We begin with a minibinder of 78 residues, built from three helices, that has no reliably predicted way of sitting on its target, a YlbF family regulator.

Here is the target: MDGSDYDRPLDPVEVERRIRITADRIEDGVGKVKRANISAKDSERLYRLEKARIKDFYRGQGLSHADAETKATLETAEYLEERDHNQAAYEYARDYLYGLKDMLSSLQTQAKGLSAAYPMAGRGL

And here is the starting design: MSPGQRALNRELKDLMKQLIAVGELGPPGVFAETEAALRPRIQELYGLATPEAVEQARRSLAWAKRKSRRKEEALRRQ

The two are predicted to dock like this:
């Protein structure tokens, strides 16, 4: 049985190397997703708190609930921008990590297929 | 809005997400490399996406640049 049926590497050593690299990238990505999530949550909290503070100020001045909400929204535009961008960073990092996990699963399936196709492959070359 | 227009707006937004993430989380220098690599497509999309999507993308890019500069400056002071 030879790899000529598939335009793919049949070298189990190369597949195992790619598994290791991908696993290392997954480990790194977990840390980045964690940091991005913390930043997104922190900026969400700050946005909510500042908006509530400003809304309360305007309610105390006699504005209706709806009018106070509108003013608070306009006056927290920078907090909203920070929140939205931190959320975007988290979403990208999360999606990147999912892609790496999918790649690892595919590589592991290939490794399994090579072992079945090459019973002696574990002996090297 | 047509499906084609929605796809162009989505692509521009996705490129900005990538730049934001790289600027926040990537190693030093990677933001500049990524921005330069994406610049031709971003410029093309500026002509194709809706004005609203383009304005949002410009704001996101400016934000990502500021974040990247602040991170690199902080690292140099160590």

None of the binders we will meet has been made or tested, so every structure and every effect on binding is a prediction. We compare each step with the best design so far, which we call the baseline, and our mutations are always in the binder.

## Step 1: Leu25 to Lys

Put simply, Leu25 to Lys is predicted to make this binder stick less tightly. It trades a hydrophobic side chain in the first helix for a charged one, but neither version has a dependable placement, so contacts cannot tell us why. We keep leucine.

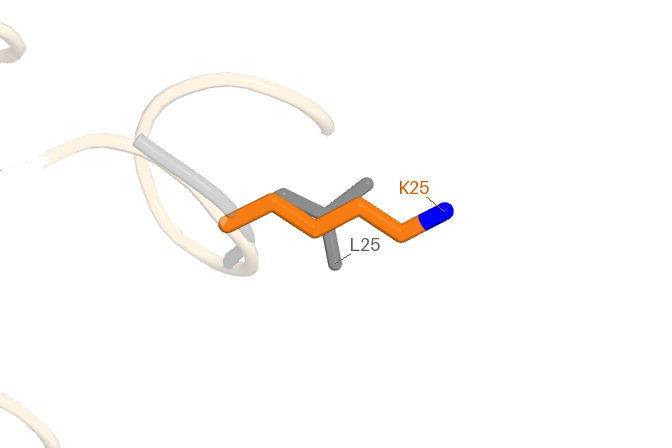
Leu25 to Lys, with the old binder laid onto the new pose, the old side chain gray and the new one orange; target residues, blue in close-ups, are too distant to draw here. Throughout, dashed lines are the polar contacts of just the one model drawn; the text counts only contacts that most of the models share.

## Step 2: Ser60 to Ala

The predicted effect of Ser60 to Ala on binding is detrimental. We remove a hydroxyl from the third helix, and with the binder's position uncertain before and after, we cannot name a lost partner. Serine stays.

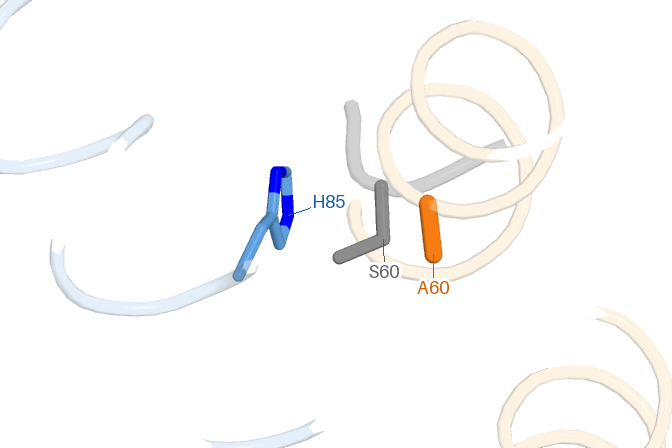
Ser60 to Ala, shown with the target's His85.

## Step 3: Lys17 to Leu and Glu24 to Gln

If we introduce Lys17 to Leu and Glu24 to Gln, we see looser predicted binding. Both remove a charge from the first helix. There is still no settled interface to inspect, and we cannot divide the blame, so the starting design remains our baseline.

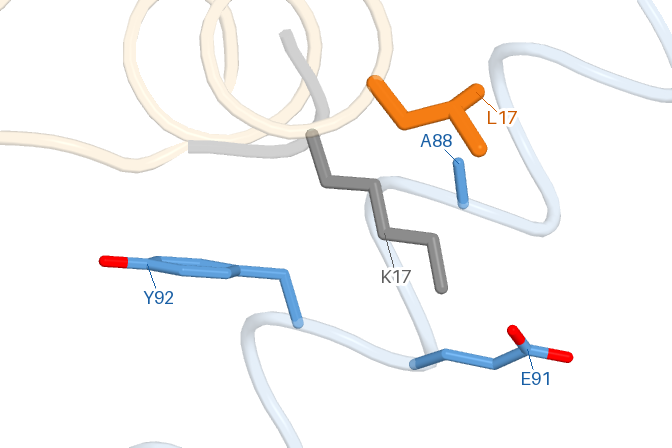
Lys17 to Leu, with the target's Ala88, Glu91 and Tyr92.

## Step 4: Ala37 to Arg

For predicted binding, Ala37 to Arg is greatly beneficial. The binder now takes up a well-defined position on the target. Yet Arg37, in the second helix, makes no lasting contact with it, so the contacts do not explain the gain. Perhaps the arginine acts indirectly, through the binder's own fold. This becomes our baseline.

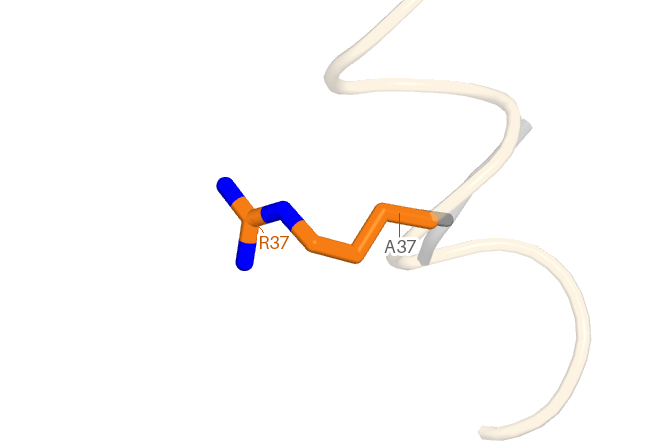
Ala37 to Arg, with no target residue near enough to draw.

## Step 5: Arg70 to Glu

As for Arg70 to Glu, the binder is expected to hold the target more tightly. Neither side chain at this third-helix position touches the target consistently. Reversing the charge might ease repulsion within a very basic stretch of the binder, though that is only an inference. We carry Glu70 forward.

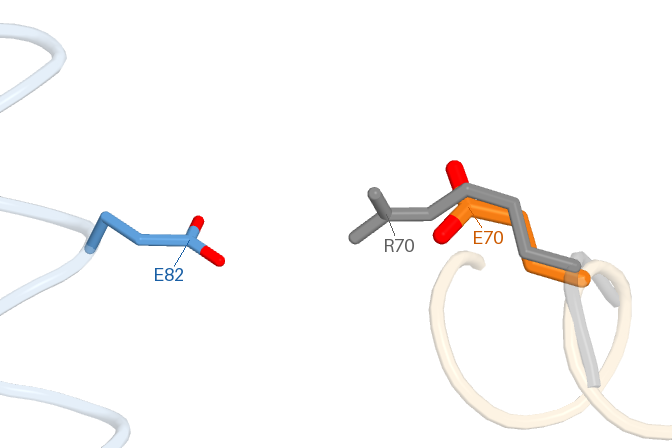
Arg70 to Glu, shown with the target's Glu82.

## Step 6: Gln18 to His

In plain terms, Gln18 to His loosens the binder's predicted grip. The glutamine, in the first helix, rests against the target's Tyr92. Histidine keeps that packing and adds a hydrogen bond to the same tyrosine, so the contacts alone do not account for the loss. An extra hydrogen bond need not make a better design, and we keep glutamine.

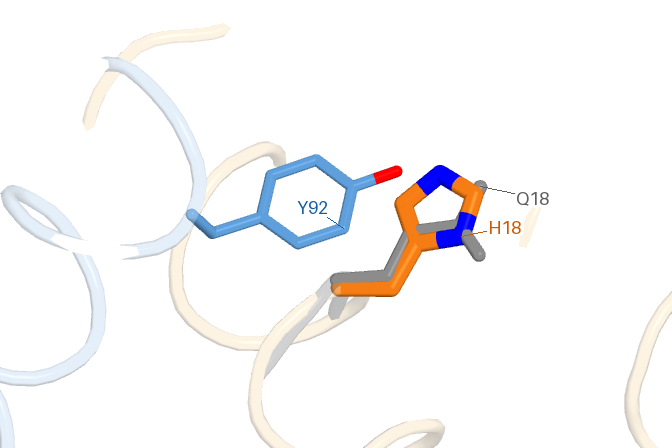
Gln18 to His, beside the target's Tyr92.

## Step 7: Gln18 to Leu

The effect of Gln18 to Leu on computed binding is severely detrimental. Leucine might seem a natural neighbour for the target's Tyr92 ring, but the binder no longer settles anywhere clearly. Since polar histidine costs less, this position may prefer polarity, ideally in glutamine's shape. Gln18 stays.

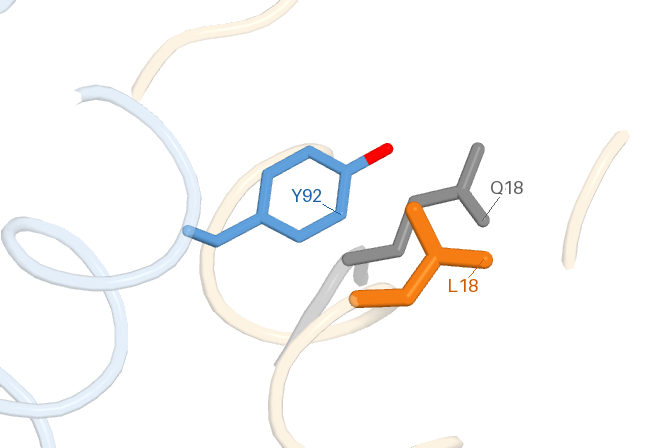
Gln18 to Leu, with the target's Tyr92.

## Step 8: Glu24 to Leu and Ala74 to Arg

If we bring in Glu24 to Leu and Ala74 to Arg, predicted binding tightens. Glu24 only grazes the target's Ser39, Asn86 and Ala89, and leucine still brushes Asn86 and Ala89. Position 74, in the third helix, has no persistent target partner either way. Removing a charge beside uncharged target residues may help, but we cannot credit either mutation alone. Both join the baseline.

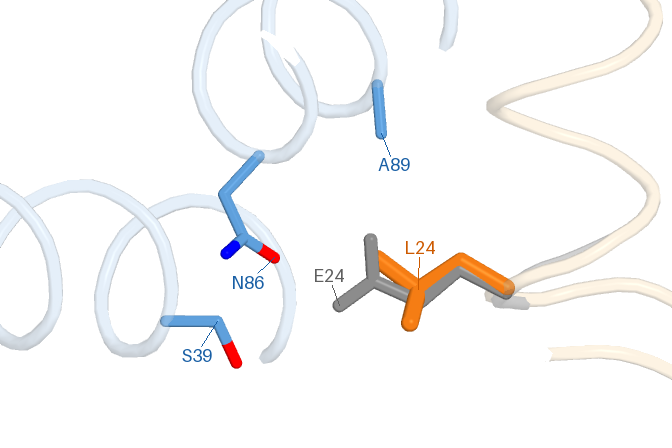
Glu24 to Leu, with the target's Ser39, Asn86 and Ala89.

## Step 9: Ile20 to Val and Leu25 to Gln

For modelled binding, Ile20 to Val with Leu25 to Gln is very harmful. In the first helix, Ile20 lies against the target's His85, Ala88 and Ala89, and the shorter valine loses Ala88. Leu25 nestles against the target's Ala36, whereas glutamine only skims Lys32, Arg35 and Ala36. Thinner hydrophobic packing at either position could be responsible, and we take neither mutation.

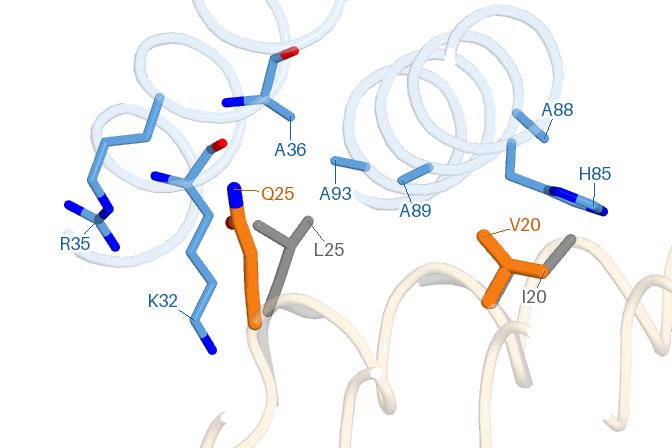
Ile20 to Val and Leu25 to Gln, among target residues including Ala36, His85, Ala88 and Ala89.

## Step 10: Lys67 to Asn

Turning to Lys67 to Asn, we get a design predicted to bind far more loosely. Lys67, in the third helix, forms a salt bridge with the target's Glu82. With short, neutral asparagine, the whole placement becomes uncertain, which suggests that this charge pair helps anchor the binder. We keep lysine.

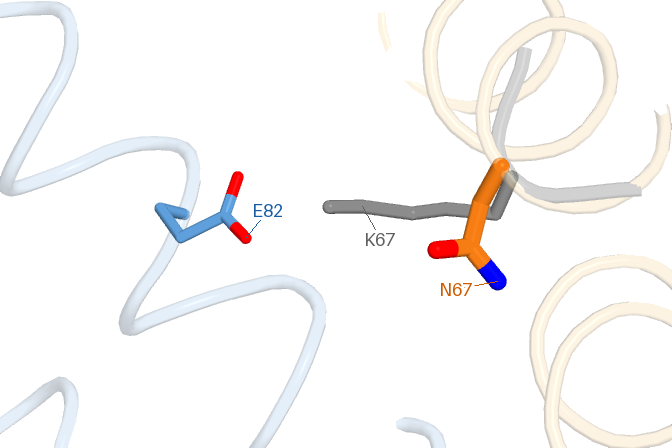
Lys67 to Asn, with the variant laid onto the earlier design's pose and the target's Glu82 drawn.

## Step 11: Trp63 to His

Simply put, Trp63 to His is expected to make the binder stick much less tightly. From the third helix, tryptophan hydrogen-bonds to the target's Glu82 and lies across Glu82, His85 and Asn86. With histidine, no reliable arrangement emerges, perhaps because its small ring cannot cover that surface. The baseline stands.

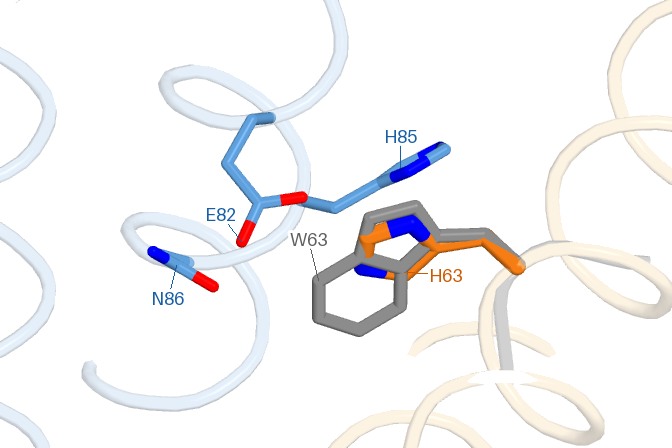
Trp63 to His, with the target's Glu82, His85 and Asn86.

## Step 12: Arg59 to Glu and Arg66 to Ile

The joint effect of Arg59 to Glu and Arg66 to Ile on predicted binding is strongly detrimental. In the third helix, Arg59 forms a salt bridge with the target's Glu81, while Arg66 just reaches the target's Glu82. After the mutations, the binder has no clear seat. Setting a negative charge opposite Glu81 is a plausible cause, although this step does not isolate it. Both arginines stay.

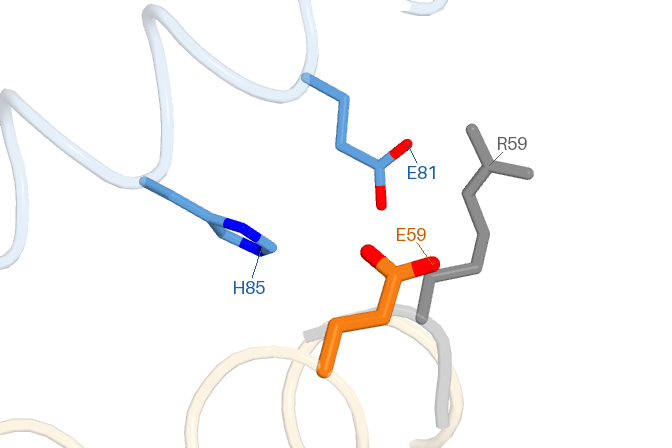
Arg59 to Glu, with the target's Glu81 and His85.

## Step 13: Trp63 to Tyr

If we try Trp63 to Tyr, we see much looser computed binding. Tyrosine preserves the hydrogen bond to the target's Glu82 and the packing against Glu82 and His85, but misses Asn86. Elsewhere, the binder's Ile20 and Ser60 lose their packing against the target's Ala89 and His85 respectively, though Gln18 gains a hydrogen bond to the target's Tyr92. Together with the histidine result, this suggests that tryptophan's broad double ring matters, and we retain it.

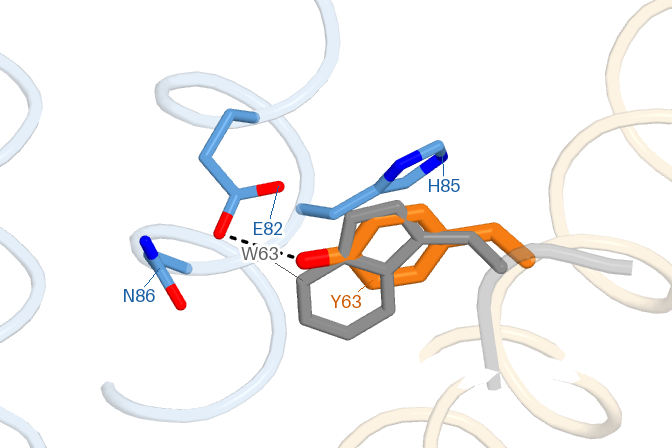
Trp63 to Tyr, beside the target's Glu82, His85 and Asn86.

## Step 14: Gly26 to Asp

For predicted binding, Gly26 to Asp is beneficial. The glycine, in the loop after the first helix, has no stable contact with the target. Aspartate forms a salt bridge with the target's Lys32, and the binder's Leu25 now leans on that lysine too. The matching charges probably help secure this edge of the interface. Asp26 enters the baseline.

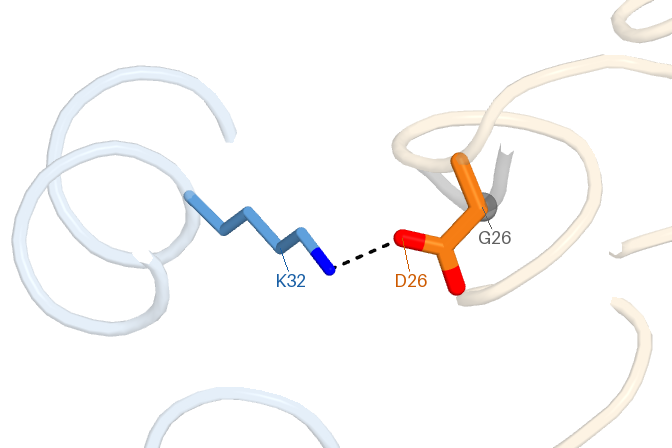
Gly26 to Asp, with the target's Lys32.

## Step 15: Ile20 to Tyr and Leu25 to Asn

As for Ile20 to Tyr with Leu25 to Asn, the modelled hold on the target is far looser. Tyrosine keeps isoleucine's contacts with the target's His85 and Ala89, adding packing and a hydrogen bond at Asn86. Asparagine, however, scarcely reaches the target's Lys32, Arg35 and Ala36, where leucine sits snugly.

The binder's Trp63 also shifts toward the target's Glu81, giving up its hydrogen bond to Glu82 and its packing against Asn86, and the binder's Lys17 comes off the target's Tyr92. Lost leucine packing, a bulky tyrosine displacing the interface, or both could be responsible. We leave both mutations behind.

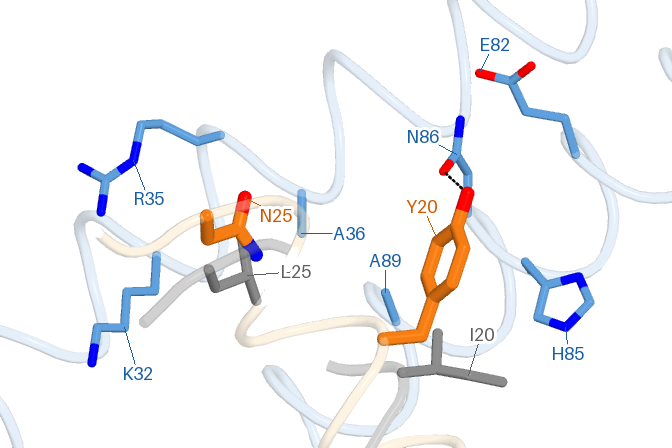
Ile20 to Tyr and Leu25 to Asn, among target residues including Lys32, Arg35, Ala36, His85, Asn86 and Ala89.

## Step 16: Leu25 to Gly

In short, Leu25 to Gly is predicted to make the binder stick far less tightly. Leucine's packing against the target's Lys32, Arg35 and Ala36 dwindles to a faint touch on Lys32. Here position 25 changes alone, and every design that replaces this leucine has fared worse. The likely reason is that alanine and the carbon stems of lysine and arginine offer a hydrophobic patch, though glycine may also destabilize the helix. Leucine stays.

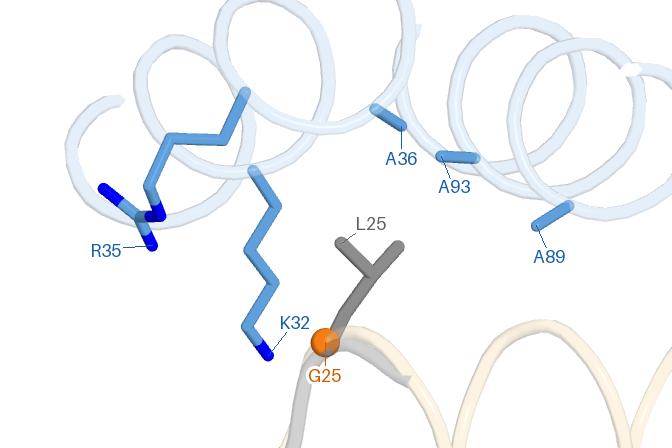
Leu25 to Gly, with target residues including Lys32, Arg35 and Ala36.

## Step 17: Leu24 to Met

The effect of Leu24 to Met on predicted binding is about neutral. Leucine lightly touches the target's Asn86 and Ala89, and methionine extends that touch to Ala36 and Ser39, while the binder's Trp63 loses its packing against Asn86. Such a glancing position seems to accept either hydrophobic side chain. With no clear gain, we keep Leu24.

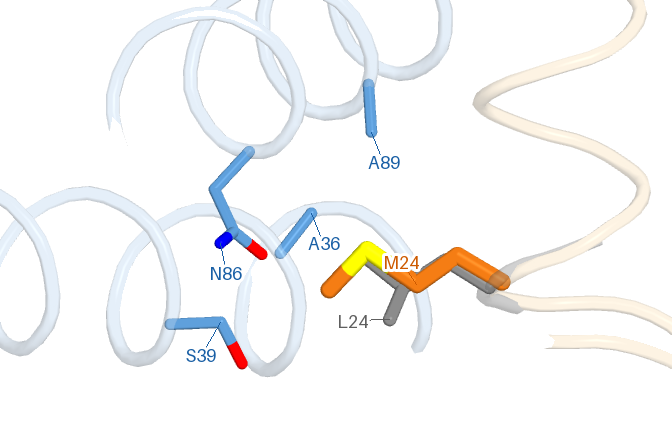
Leu24 to Met, with the target's Ala36, Ser39, Asn86 and Ala89.

## Step 18: Lys67 to Arg

If we introduce Lys67 to Arg, predicted binding holds roughly steady. Arginine preserves the salt bridge with the target's Glu82. Set beside the asparagine result, this suggests that a long, positive side chain is what counts. The baseline keeps lysine.

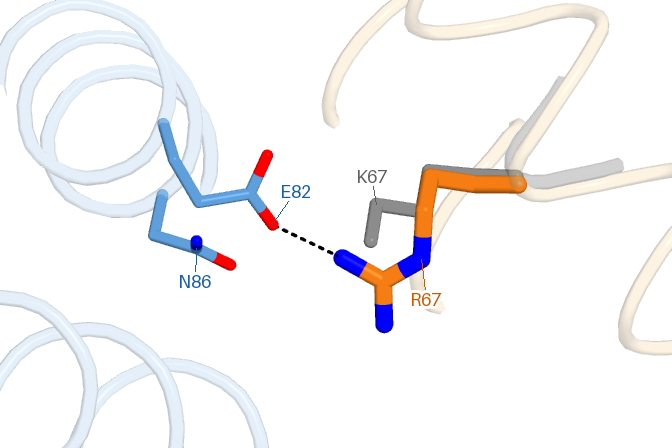
Lys67 to Arg, with the target's Glu82 and Asn86.

## What this target wants

Our best design carries Glu24 to Leu, Gly26 to Asp, Ala37 to Arg, Arg70 to Glu and Ala74 to Arg. It is predicted to bind far better than the start, with a confidently modelled interface.

Here is its sequence: MSPGQRALNRELKDLMKQLIAVGLLDPPGVFAETEARLRPRIQELYGLATPEAVEQARRSLAWAKRKSREKEERLRRQ

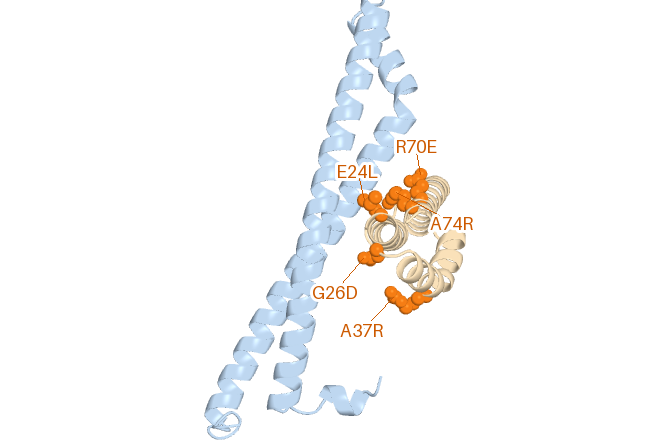
The whole final complex, with the target pale blue, the binder pale orange and the side chains that differ from the start as orange spheres.

So what do the predictions favor? On the binder's third helix, they favor positive side chains at 59 and 67, facing the target's Glu81 and Glu82, with either lysine or arginine serving at 67. Between them, Trp63 spans the target's Glu82, His85 and Asn86, and the small, polar Ser60 hydrogen-bonds to that same histidine.

On the first helix, they favor hydrophobic packing: Ile20 against the target's His85 and Ala89, Ala21 against its Ala89 and Tyr92, and Leu25 against its Lys32, Arg35 and Ala36. The binder's Gln18 and Lys17 also rest on Tyr92, with Lys17 touching the target's Ala88 and pairing with its Glu91. In the loop, a negative residue at 26 complements the target's Lys32.

The predictions argue against shrinking Trp63, removing the charge at 67, making position 25 tiny or polar, and replacing Gln18 with histidine or leucine. Changes at 17, 20 and 59 also look risky, though we see them only in pairs. And they favor Arg37 and Glu70, neither of which holds on to the target, so positions beyond the interface deserve our attention too.